The target is a YlxR domain-containing protein from the Terrabacteria group.

Target sequence: MKHVPLRMCVACRKRRPKGELLRVVLTEGGFLLDPTGKLPGRGAYVCPDNPDCWTEKKLRRFAGGRAKALSEALMAHLGGKDGQNTHLPAG

Starting antibody Fv, numbered sequentially along each chain: VH: EVQLVQSGAEVKKPGASVKVSCKASGYTLEDYQLYWVRQAPGQGLEWIGEIFPLFGVTNFNEKFKSRATLTVDTSTSTAYLELSSLRSEDTAVYYCARDADDDYWGQGTLVTVSS VL: DIQMTQSPSSLSASVGDRVTITCKASQNIDDDLAWFQQKPGKAPKGLIRSDDSLESGVPSRFSGSGSGTDFTLTISSLQPEDFATYYCQQFYDYPFTFGQGTKVEIK

Backbone model:
Amino acid sequence: MKHVPLRMCVACRKRRPKGELLRVVLTEGGFLLDPTGKLPGRGAYVCPDNPDCWTEKKLRRFAGGRAKALSEALMAHLGGKDGQNTHLPAG
Amino acid sequence: EVQLVQSGAEVKKPGASVKVSCKASGYTLEDYQLYWVRQAPGQGLEWIGEIFPLFGVTNFNEKFKSRATLTVDTSTSTAYLELSSLRSEDTAVYYCARDADDDYWGQGTLVTVSS
Amino acid sequence: DIQMTQSPSSLSASVGDRVTITCKASQNIDDDLAWFQQKPGKAPKGLIRSDDSLESGVPSRFSGSGSGTDFTLTISSLQPEDFATYYCQQFYDYPFTFGQGTKVEIK
Repeated sequence: MKHVPLRMCVACRKRRPKGELLRVVLTEGGFLLDPTGKLPGRGAYVCPDNPDCWTEKKLRRFAGGRAKALSEALMAHLGGKDGQNTHLPAG
Repeated sequence: EVQLVQSGAEVKKPGASVKVSCKASGYTLEDYQLYWVRQAPGQGLEWIGEIFPLFGVTNFNEKFKSRATLTVDTSTSTAYLELSSLRSEDTAVYYCARDADDDYWGQGTLVTVSS
Repeated sequence: DIQMTQSPSSLSASVGDRVTITCKASQNIDDDLAWFQQKPGKAPKGLIRSDDSLESGVPSRFSGSGSGTDFTLTISSLQPEDFATYYCQQFYDYPFTFGQGTKVEIK
């Protein structure tokens, strides 16, 4: 069994292997989704496989007034995915 | 090991303010929600509010929103609750807690408000 | 505010008894509920998370069930260290309210 670092989903507070989570980074222009984990700065993590973690209500705990926009971005990026590893364009 | 150590008991007069500290060790304070709860003598638990320190986002029980301030000093790994315009009904033990899938609470800080 | 009503407010039980405590929400809260134990003079201690998993170090005699508005904490065989006050807390919407508590006393 391989050792993996754990991170907490900020919506549901469950700790999971870091590679199972979607990283989000707060910038001056709002949150950016960081599926590759390579954006600079400090980020938080959200479950990509649990729609209950993408609701505005769950996200407002860490996103505050940006929760609605983040929810919409997560639903657009993750909603309707079939679990395949595809590169998604911005927007 | 994770610990949350709170400041000592305080006695205040009505109208004053109190600032309770919660020093975190054994983890990175910024990465976790931290919340505050109070308990009046012989009473149940009341949620005050929370802070996500990495992004500086706070959420409050509306009952306290006009009088409560939650802050964090990352250089000392210490969170603070400040409650202003104190009343006798604010007499309680105040707790900080880390909101995660494992459970850690401060030991509590008794704040007594009396004339 | 979402009101959380626990039943009973207190109970007396003997070591070895099966104890059931209920928590009822004033509206649907999905499964966004946790259970805490508090002994006199001590901070609350988490028992059961919102996904019904036990907190670290919590004995398997504790279990939680329910969804929607009706939730139950069960202690399958009460032990001496379980005499305490138990609280439910909802995390569905602000403020994250607690039930009024259930005191479990020795008979």

All structures and binding effects here were computed and would need to be confirmed by experiment.

## Mutant 1: light Y92D/Y94F

In CDR-L3, light Y92 lay against target K57, hydrogen bonding to it through its own backbone, while light Y94 contacted target R60. Changing them to aspartate and phenylalanine was predicted to improve binding, and this mutant became the working design. Light D92 formed a salt bridge with target K57, and light F94 reached both target R60 and R61. Either the new charge pair or the wider packing could have helped.

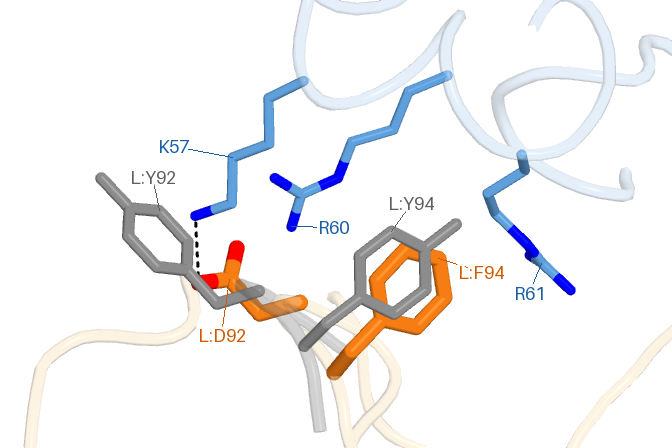
Light Y92D/Y94F beside target K57, R60 and R61, with old side chains gray, new ones orange and target residues blue. Only one of the repeated predictions is pictured each time, with dashes for its possible hydrogen bonds; the text counts only contacts that most of the models share.

## Mutant 2: heavy Q33F, light F91S

Heavy Q33 in CDR-H1 hydrogen bonded to the target R61 backbone, and light F91 grazed target R13. With both replaced, predicted binding was essentially unchanged, so the working design stayed. Heavy F33 packed against target M8, V10, R13, R61 and F62, and light S91 hydrogen bonded to target R13. Losing the glutamine's bond and the salt bridge from light D51 to target K14 may have offset these gains.

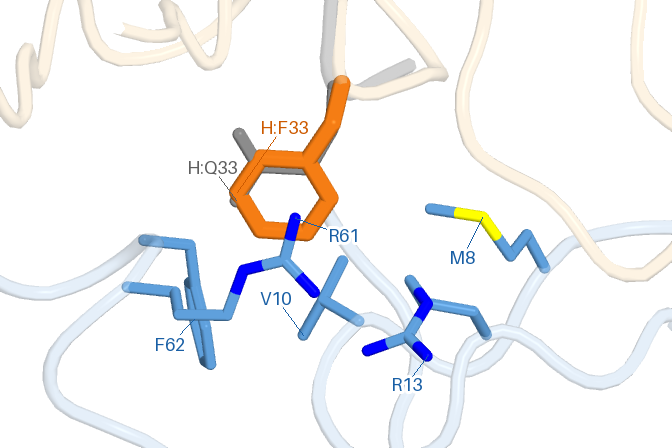
Heavy Q33F among target M8, V10, R13, R61 and F62.

## Mutant 3: heavy A100L/D101A

In CDR-H3, heavy A100 brushed target M8 and R13, while heavy D101 held target R15 by a salt bridge, packing and a hydrogen bond to its backbone. The changes left expected affinity about level and were not kept. Heavy L100 made only glancing contacts, heavy A101 made no steady ones, and salt bridges to target R61 and K14 also disappeared. The contacts did not explain why this cost so little.

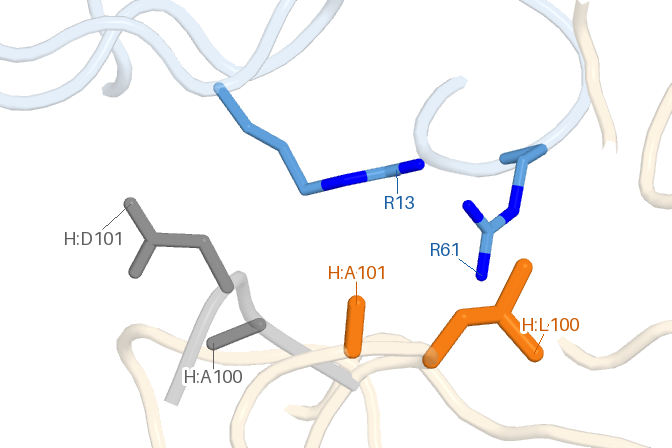
Heavy A100L/D101A near target R13 and R61, with the old binder laid onto the new pose.

## Mutant 4: heavy L54E/D99E, light A34L

Heavy L54 in CDR-H2 rested on target R42 and G43, heavy D99 paired with target R13 and R61, and light A34 had no lasting contact. The three changes were predicted to impair binding severely and were discarded. No reliable complex emerged. Charging a packing residue, lengthening a well-placed acid or crowding the antibody's interior could each have been responsible.

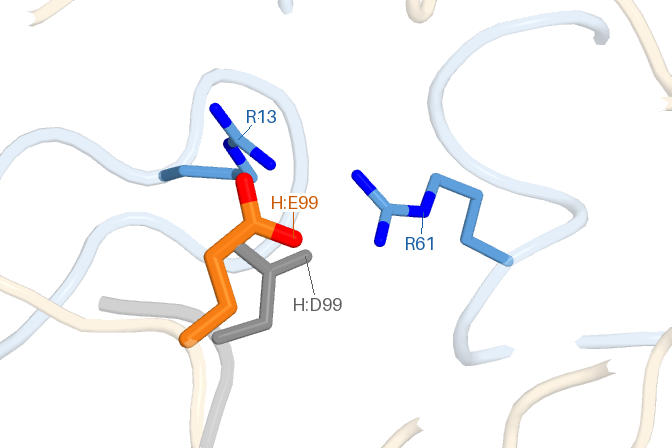
Heavy D99E near target R13 and R61, with the mutant laid onto the earlier pose.

## Mutant 5: heavy V57M, light F91W

Heavy V57 covered target F62, A63 and G64, whereas light F91 only skimmed target R13. Enlarging both was expected to reduce affinity, and the mutant was dropped. Heavy M57 retained only target F62, light W91 pressed against target R13 and R61, and heavy Q33 bonded to target R61 differently. The added bulk may have disturbed the fit around that arginine.

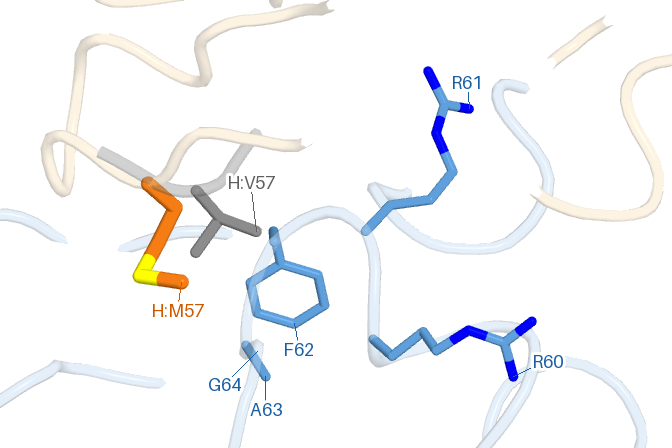
Heavy V57M beside target R60, R61, F62, A63 and G64.

## Mutant 6: heavy Y32F, light F94Y/F96P

Heavy Y32 contacted target M8, light F94 lay on target R60 and R61, and light F96 also met target R61. This combination was expected to reduce affinity sharply and was rejected. Its pose was uncertain. Proline was a plausible cause, since it removed a ring from the arginine and constrained CDR-L3, but it was not tested alone.

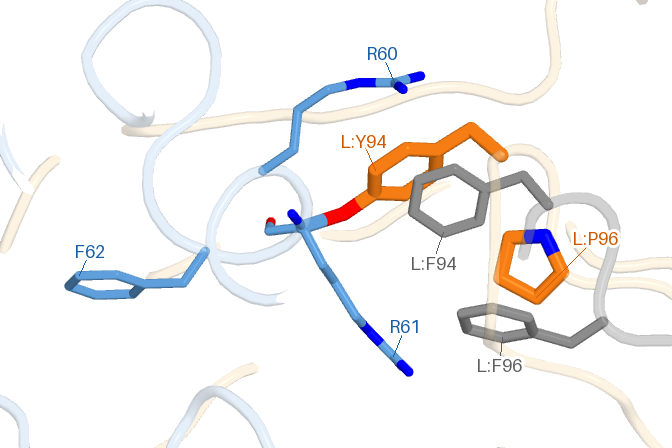
Light F94Y/F96P near target R60, R61 and F62.

## Mutant 7: light D32E/F91V

Light D32 in CDR-L1 formed a salt bridge with target K58, and light F91 sat at the edge of target R13. Their replacement made little difference to predicted binding and was not adopted. Light E32 preserved the bridge, suggesting that either acid could reach the flexible lysine. Light V91 made no steady contact, and light D51 lost its bridge to target K14.

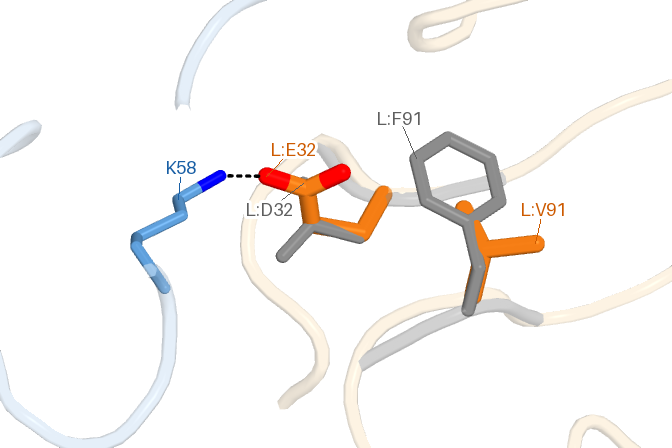
Light D32E/F91V with target K58, the old binder laid onto the new pose.

## Mutant 8: heavy F55Y/N59D, light F96Y

Heavy F55 nestled among target L26, F31, A44 and F62. Heavy N59 hydrogen bonded to the target R61 backbone, and light F96 packed on the same residue. Changing all three was predicted to impair binding greatly, so the working design stood. No dependable pose was found. A hydroxyl may have suited the hydrophobic patch poorly, though either other change could also have contributed.

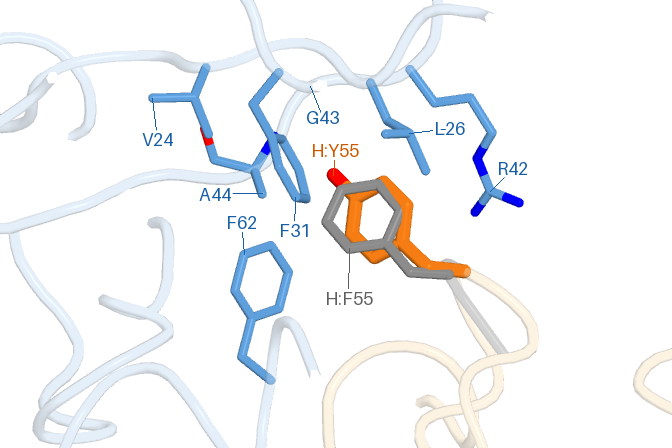
Heavy F55Y among target V24, L26, F31, R42, G43, A44 and F62.

## Mutant 9: heavy F52Y, light F91S/F94Y

Heavy F52 contacted target V10, A44 and F62, light F91 grazed target R13, and light F94 spanned target R60 and R61. Together, the changes were expected to reduce affinity and were set aside. Heavy Y52 lost target A44, light S91 had no stable partner, and light Y94 touched the arginines only lightly. Contacts elsewhere with target G43, R61 and K14 also vanished, suggesting a generally looser fit.

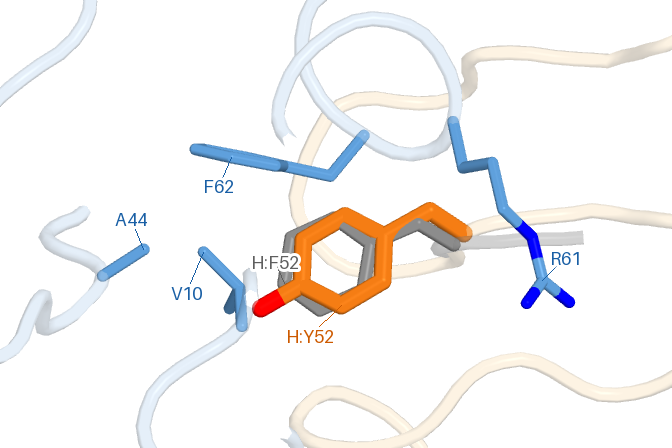
Heavy F52Y beside target V10, A44, R61 and F62.

## Mutant 10: heavy Q33F, light F91S/F94L

Heavy Q33 bonded to the target R61 backbone, light F91 brushed target R13, and light F94 met target R60 and R61. Predicted binding hardly moved with these changes, and the working design was retained. Heavy F33 again packed broadly, light S91 bonded to target R13, and light L94 kept target R61. The similar result for mutant 2 suggested that light 94 did not need a ring here.

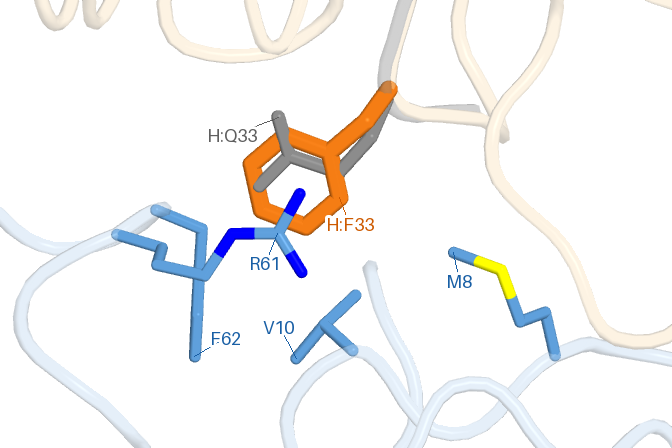
Heavy Q33F with target M8, V10, R61 and F62.

## Mutant 11: heavy V57L, light D51G/F96W

Heavy V57 lay over target F62, A63 and G64, light D51 in CDR-L2 paired with target K14, and light F96 contacted target R61. The mutant was predicted to impair binding markedly and was abandoned. It could not be placed reliably on the target. Other mutants had lost the light D51 bridge at little cost, so the larger side chains or glycine's flexibility seemed likelier causes.

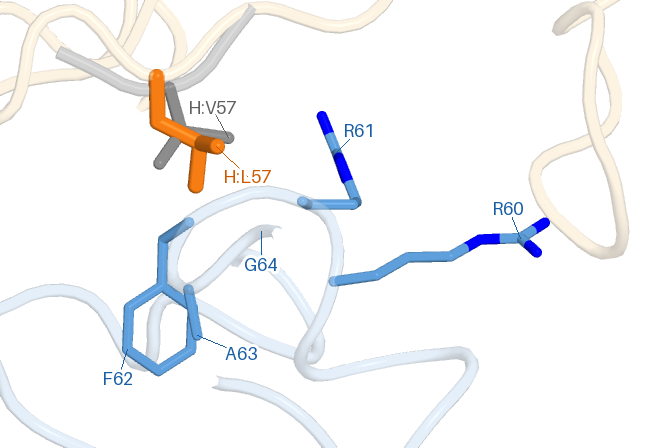
Heavy V57L near target R60, R61, F62, A63 and G64, with the mutant laid onto the earlier pose.

## Mutant 12: heavy L54F/F55W, light D93E

Heavy L54 rested on target R42 and G43, heavy F55 occupied the adjacent hydrophobic patch, and light D93 paired with target R60. Enlarging all three was expected to reduce affinity drastically, and none of the changes was kept. The modelled complex was unreliable. Two bulkier neighbors in CDR-H2 may have exceeded the available space.

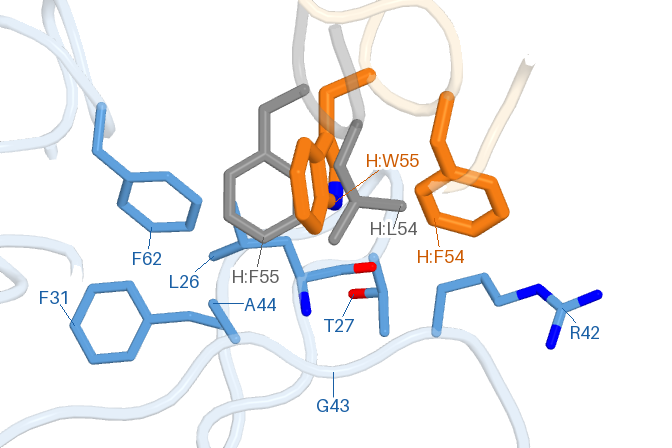
Heavy L54F/F55W near target L26, T27, F31, R42, G43, A44 and F62.

## Mutant 13: heavy Q33Y/A100S, light D32E

Heavy Q33 bonded to the target R61 backbone, heavy A100 skimmed target M8 and R13, and light D32 paired with target K58. These changes were expected to enhance affinity and gave a new working design. Heavy Y33 packed against target M8, V10, R13, R61 and F62 and hydrogen bonded to the V10 backbone. Heavy S100 met target M8, and light E32 bridged both target R13 and K58. The tyrosine's hydroxyl may have anchored the ring in a way phenylalanine could not, although its contribution was not isolated.

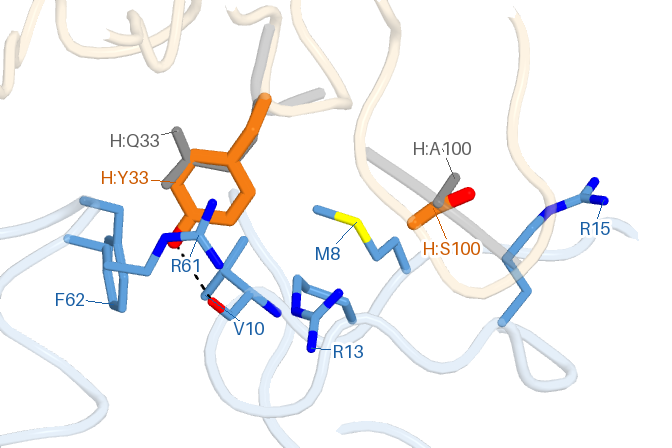
Heavy Q33Y/A100S among target M8, V10, R13, R15, R61 and F62.

## Mutant 14: heavy Y33F, light D51A/F94V

Heavy Y33 packed broadly and bonded to target V10, light D51 paired with target K14, and light F94 contacted target R61. Trimming all three was predicted to impair binding, so mutant 13 remained the working design. Heavy F33 kept only target R61 and F62, and neither new light residue held a contact. This was consistent with an anchoring hydroxyl, though the light chain losses could also have mattered.

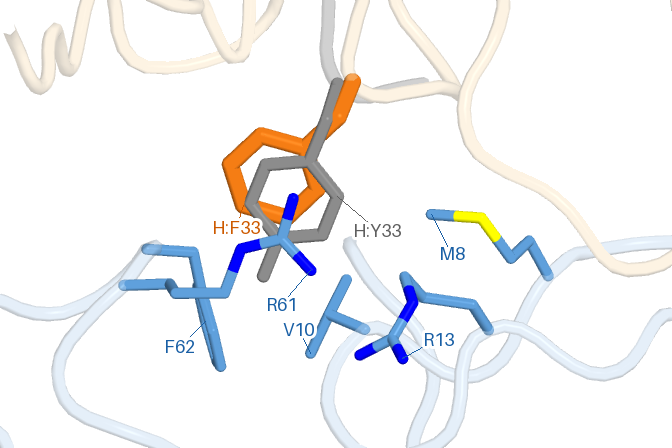
Heavy Y33F beside target M8, V10, R13, R61 and F62.

## Mutant 15: heavy Y32E, light F94Y

Heavy Y32 now packed on target M8 and R15 and hydrogen bonded to the latter, while light F94 met target R61. The pair of changes was expected to reduce affinity and was not retained. Light Y94 preserved its contact, but heavy E32 found no steady partner, and heavy D101 lost a backbone bond to target R13. An acid apparently could not replace the ring, even near an arginine.

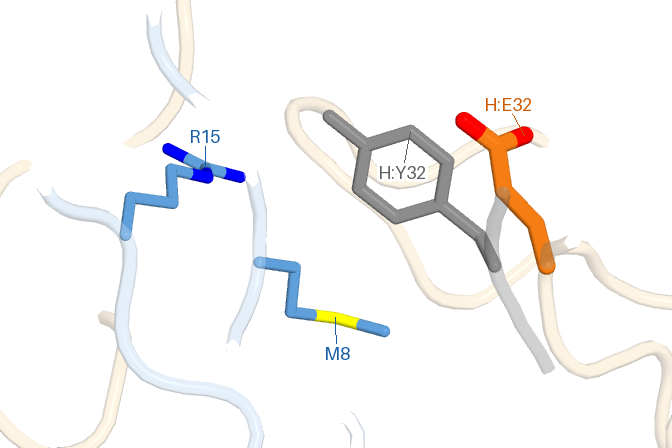
Heavy Y32E near target M8 and R15.

## Mutant 16: heavy Y32K/N59D/S100A

Heavy Y32 engaged target M8 and R15, heavy N59 bonded to the target R61 backbone, and heavy S100 contacted target M8. Changing them was predicted to impair binding, and the working design stayed. The pose shifted, heavy K32 had no stable contact, and heavy D59 only grazed target R60 and R61. The backbone of heavy A100 bonded to target R15, but heavy E50 traded target R61 for R13. Losing the ring and the amide may have unseated the heavy chain.

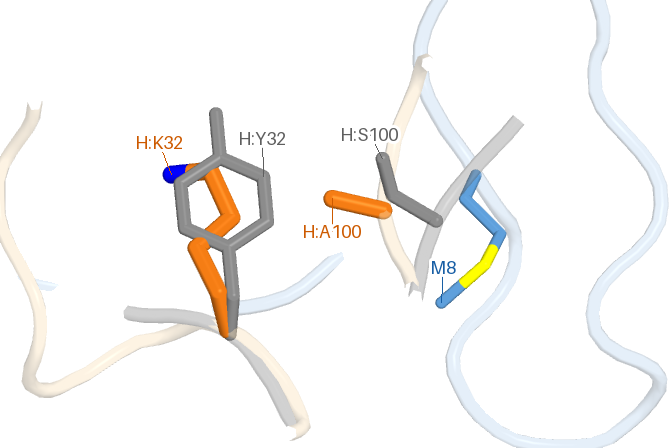
Heavy Y32K/S100A near target M8, with the old binder laid onto the new pose.

## Mutant 17: heavy F52Y/D103I, light F94Y

Heavy F52 contacted target V10, A44 and F62, heavy D103 in CDR-H3 had no lasting contact, and light F94 met target R61. This mutant was predicted to improve binding and became the working design. Heavy Y52 kept target V10 and F62, heavy I103 grazed target R13, and light Y94 brushed target R61, while light D93 lost its bridge to target R60. These contacts did not explain the gain. Both tyrosines had appeared in mutant 9, which pointed tentatively to the isoleucine or the altered background.

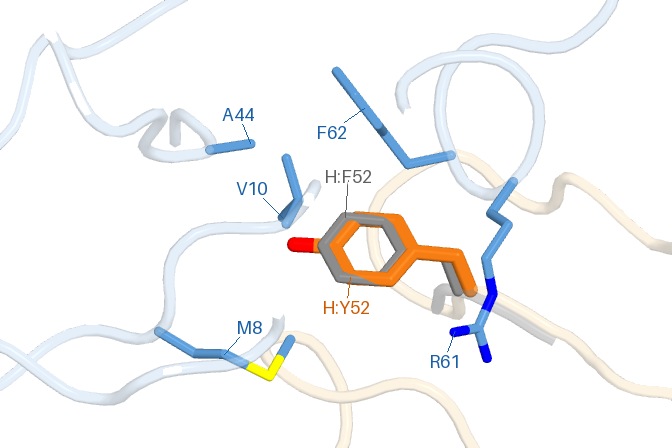
Heavy F52Y beside target M8, V10, A44, R61 and F62.

## Mutant 18: heavy I103D, light S50G

Heavy I103 and light S50 each lightly touched target R13. Replacing them was expected to reduce affinity greatly, and the mutant was rejected. Neither new residue held a contact, and light R49 came close to the like charge of target R13. Repulsion or altered loop support may have contributed, but such small contact changes did not account for the size of the effect.

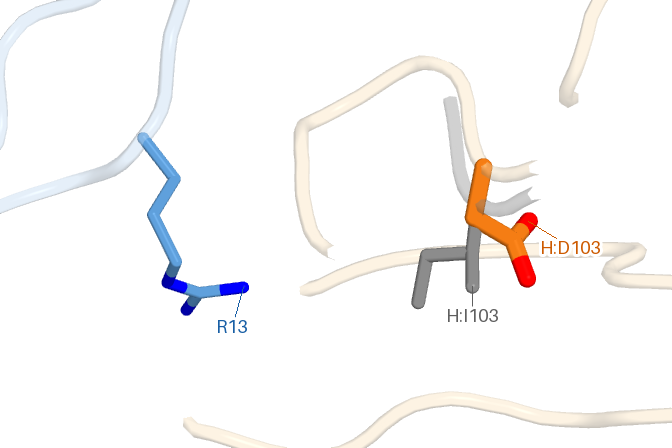
Heavy I103D near target R13.

## The resulting design

Mutant 17 was the best design, with a confidently modelled interface and much better predicted binding than the start. It carried heavy Q33Y/F52Y/A100S/D103I and light D32E/Y92D, with light 94 restored to tyrosine.

Final sequence: VH: EVQLVQSGAEVKKPGASVKVSCKASGYTLEDYYLYWVRQAPGQGLEWIGEIYPLFGVTNFNEKFKSRATLTVDTSTSTAYLELSSLRSEDTAVYYCARDSDDIYWGQGTLVTVSS VL: DIQMTQSPSSLSASVGDRVTITCKASQNIDDELAWFQQKPGKAPKGLIRSDDSLESGVPSRFSGSGSGTDFTLTISSLQPEDFATYYCQQFDDYPFTFGQGTKVEIK

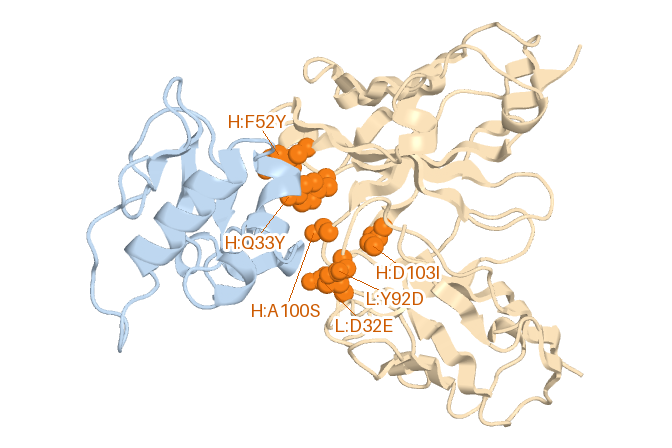
The final complex, with the target pale blue, the binder pale orange and side chains that differ from the start as orange spheres.

The predictions favored acids facing this target's basic residues: heavy E30 and D31 at target R42, heavy E50 and D99 at target R61, heavy D99 also at target R13, and light E32 and D92 at target K58 and K57. The light chain bridges to target K14 and R60 appeared less essential.

They also favored closely fitted rings: heavy F55 in the target's hydrophobic patch, an aromatic at heavy 52 against target V10 and F62, light F96 on target R61, heavy Y32 at target M8, and heavy Y33 combining packing with a bond to the target V10 backbone. A small polar residue at heavy 100 and isoleucine at heavy 103 accompanied predicted gains, while light 91 and 94 accepted some variety.

Although changes were only tested in combination, the predictions argued against charge at heavy 32 or 54, aspartate at heavy 59, extra bulk at heavy 54, 55 or 57, and replacing light F96.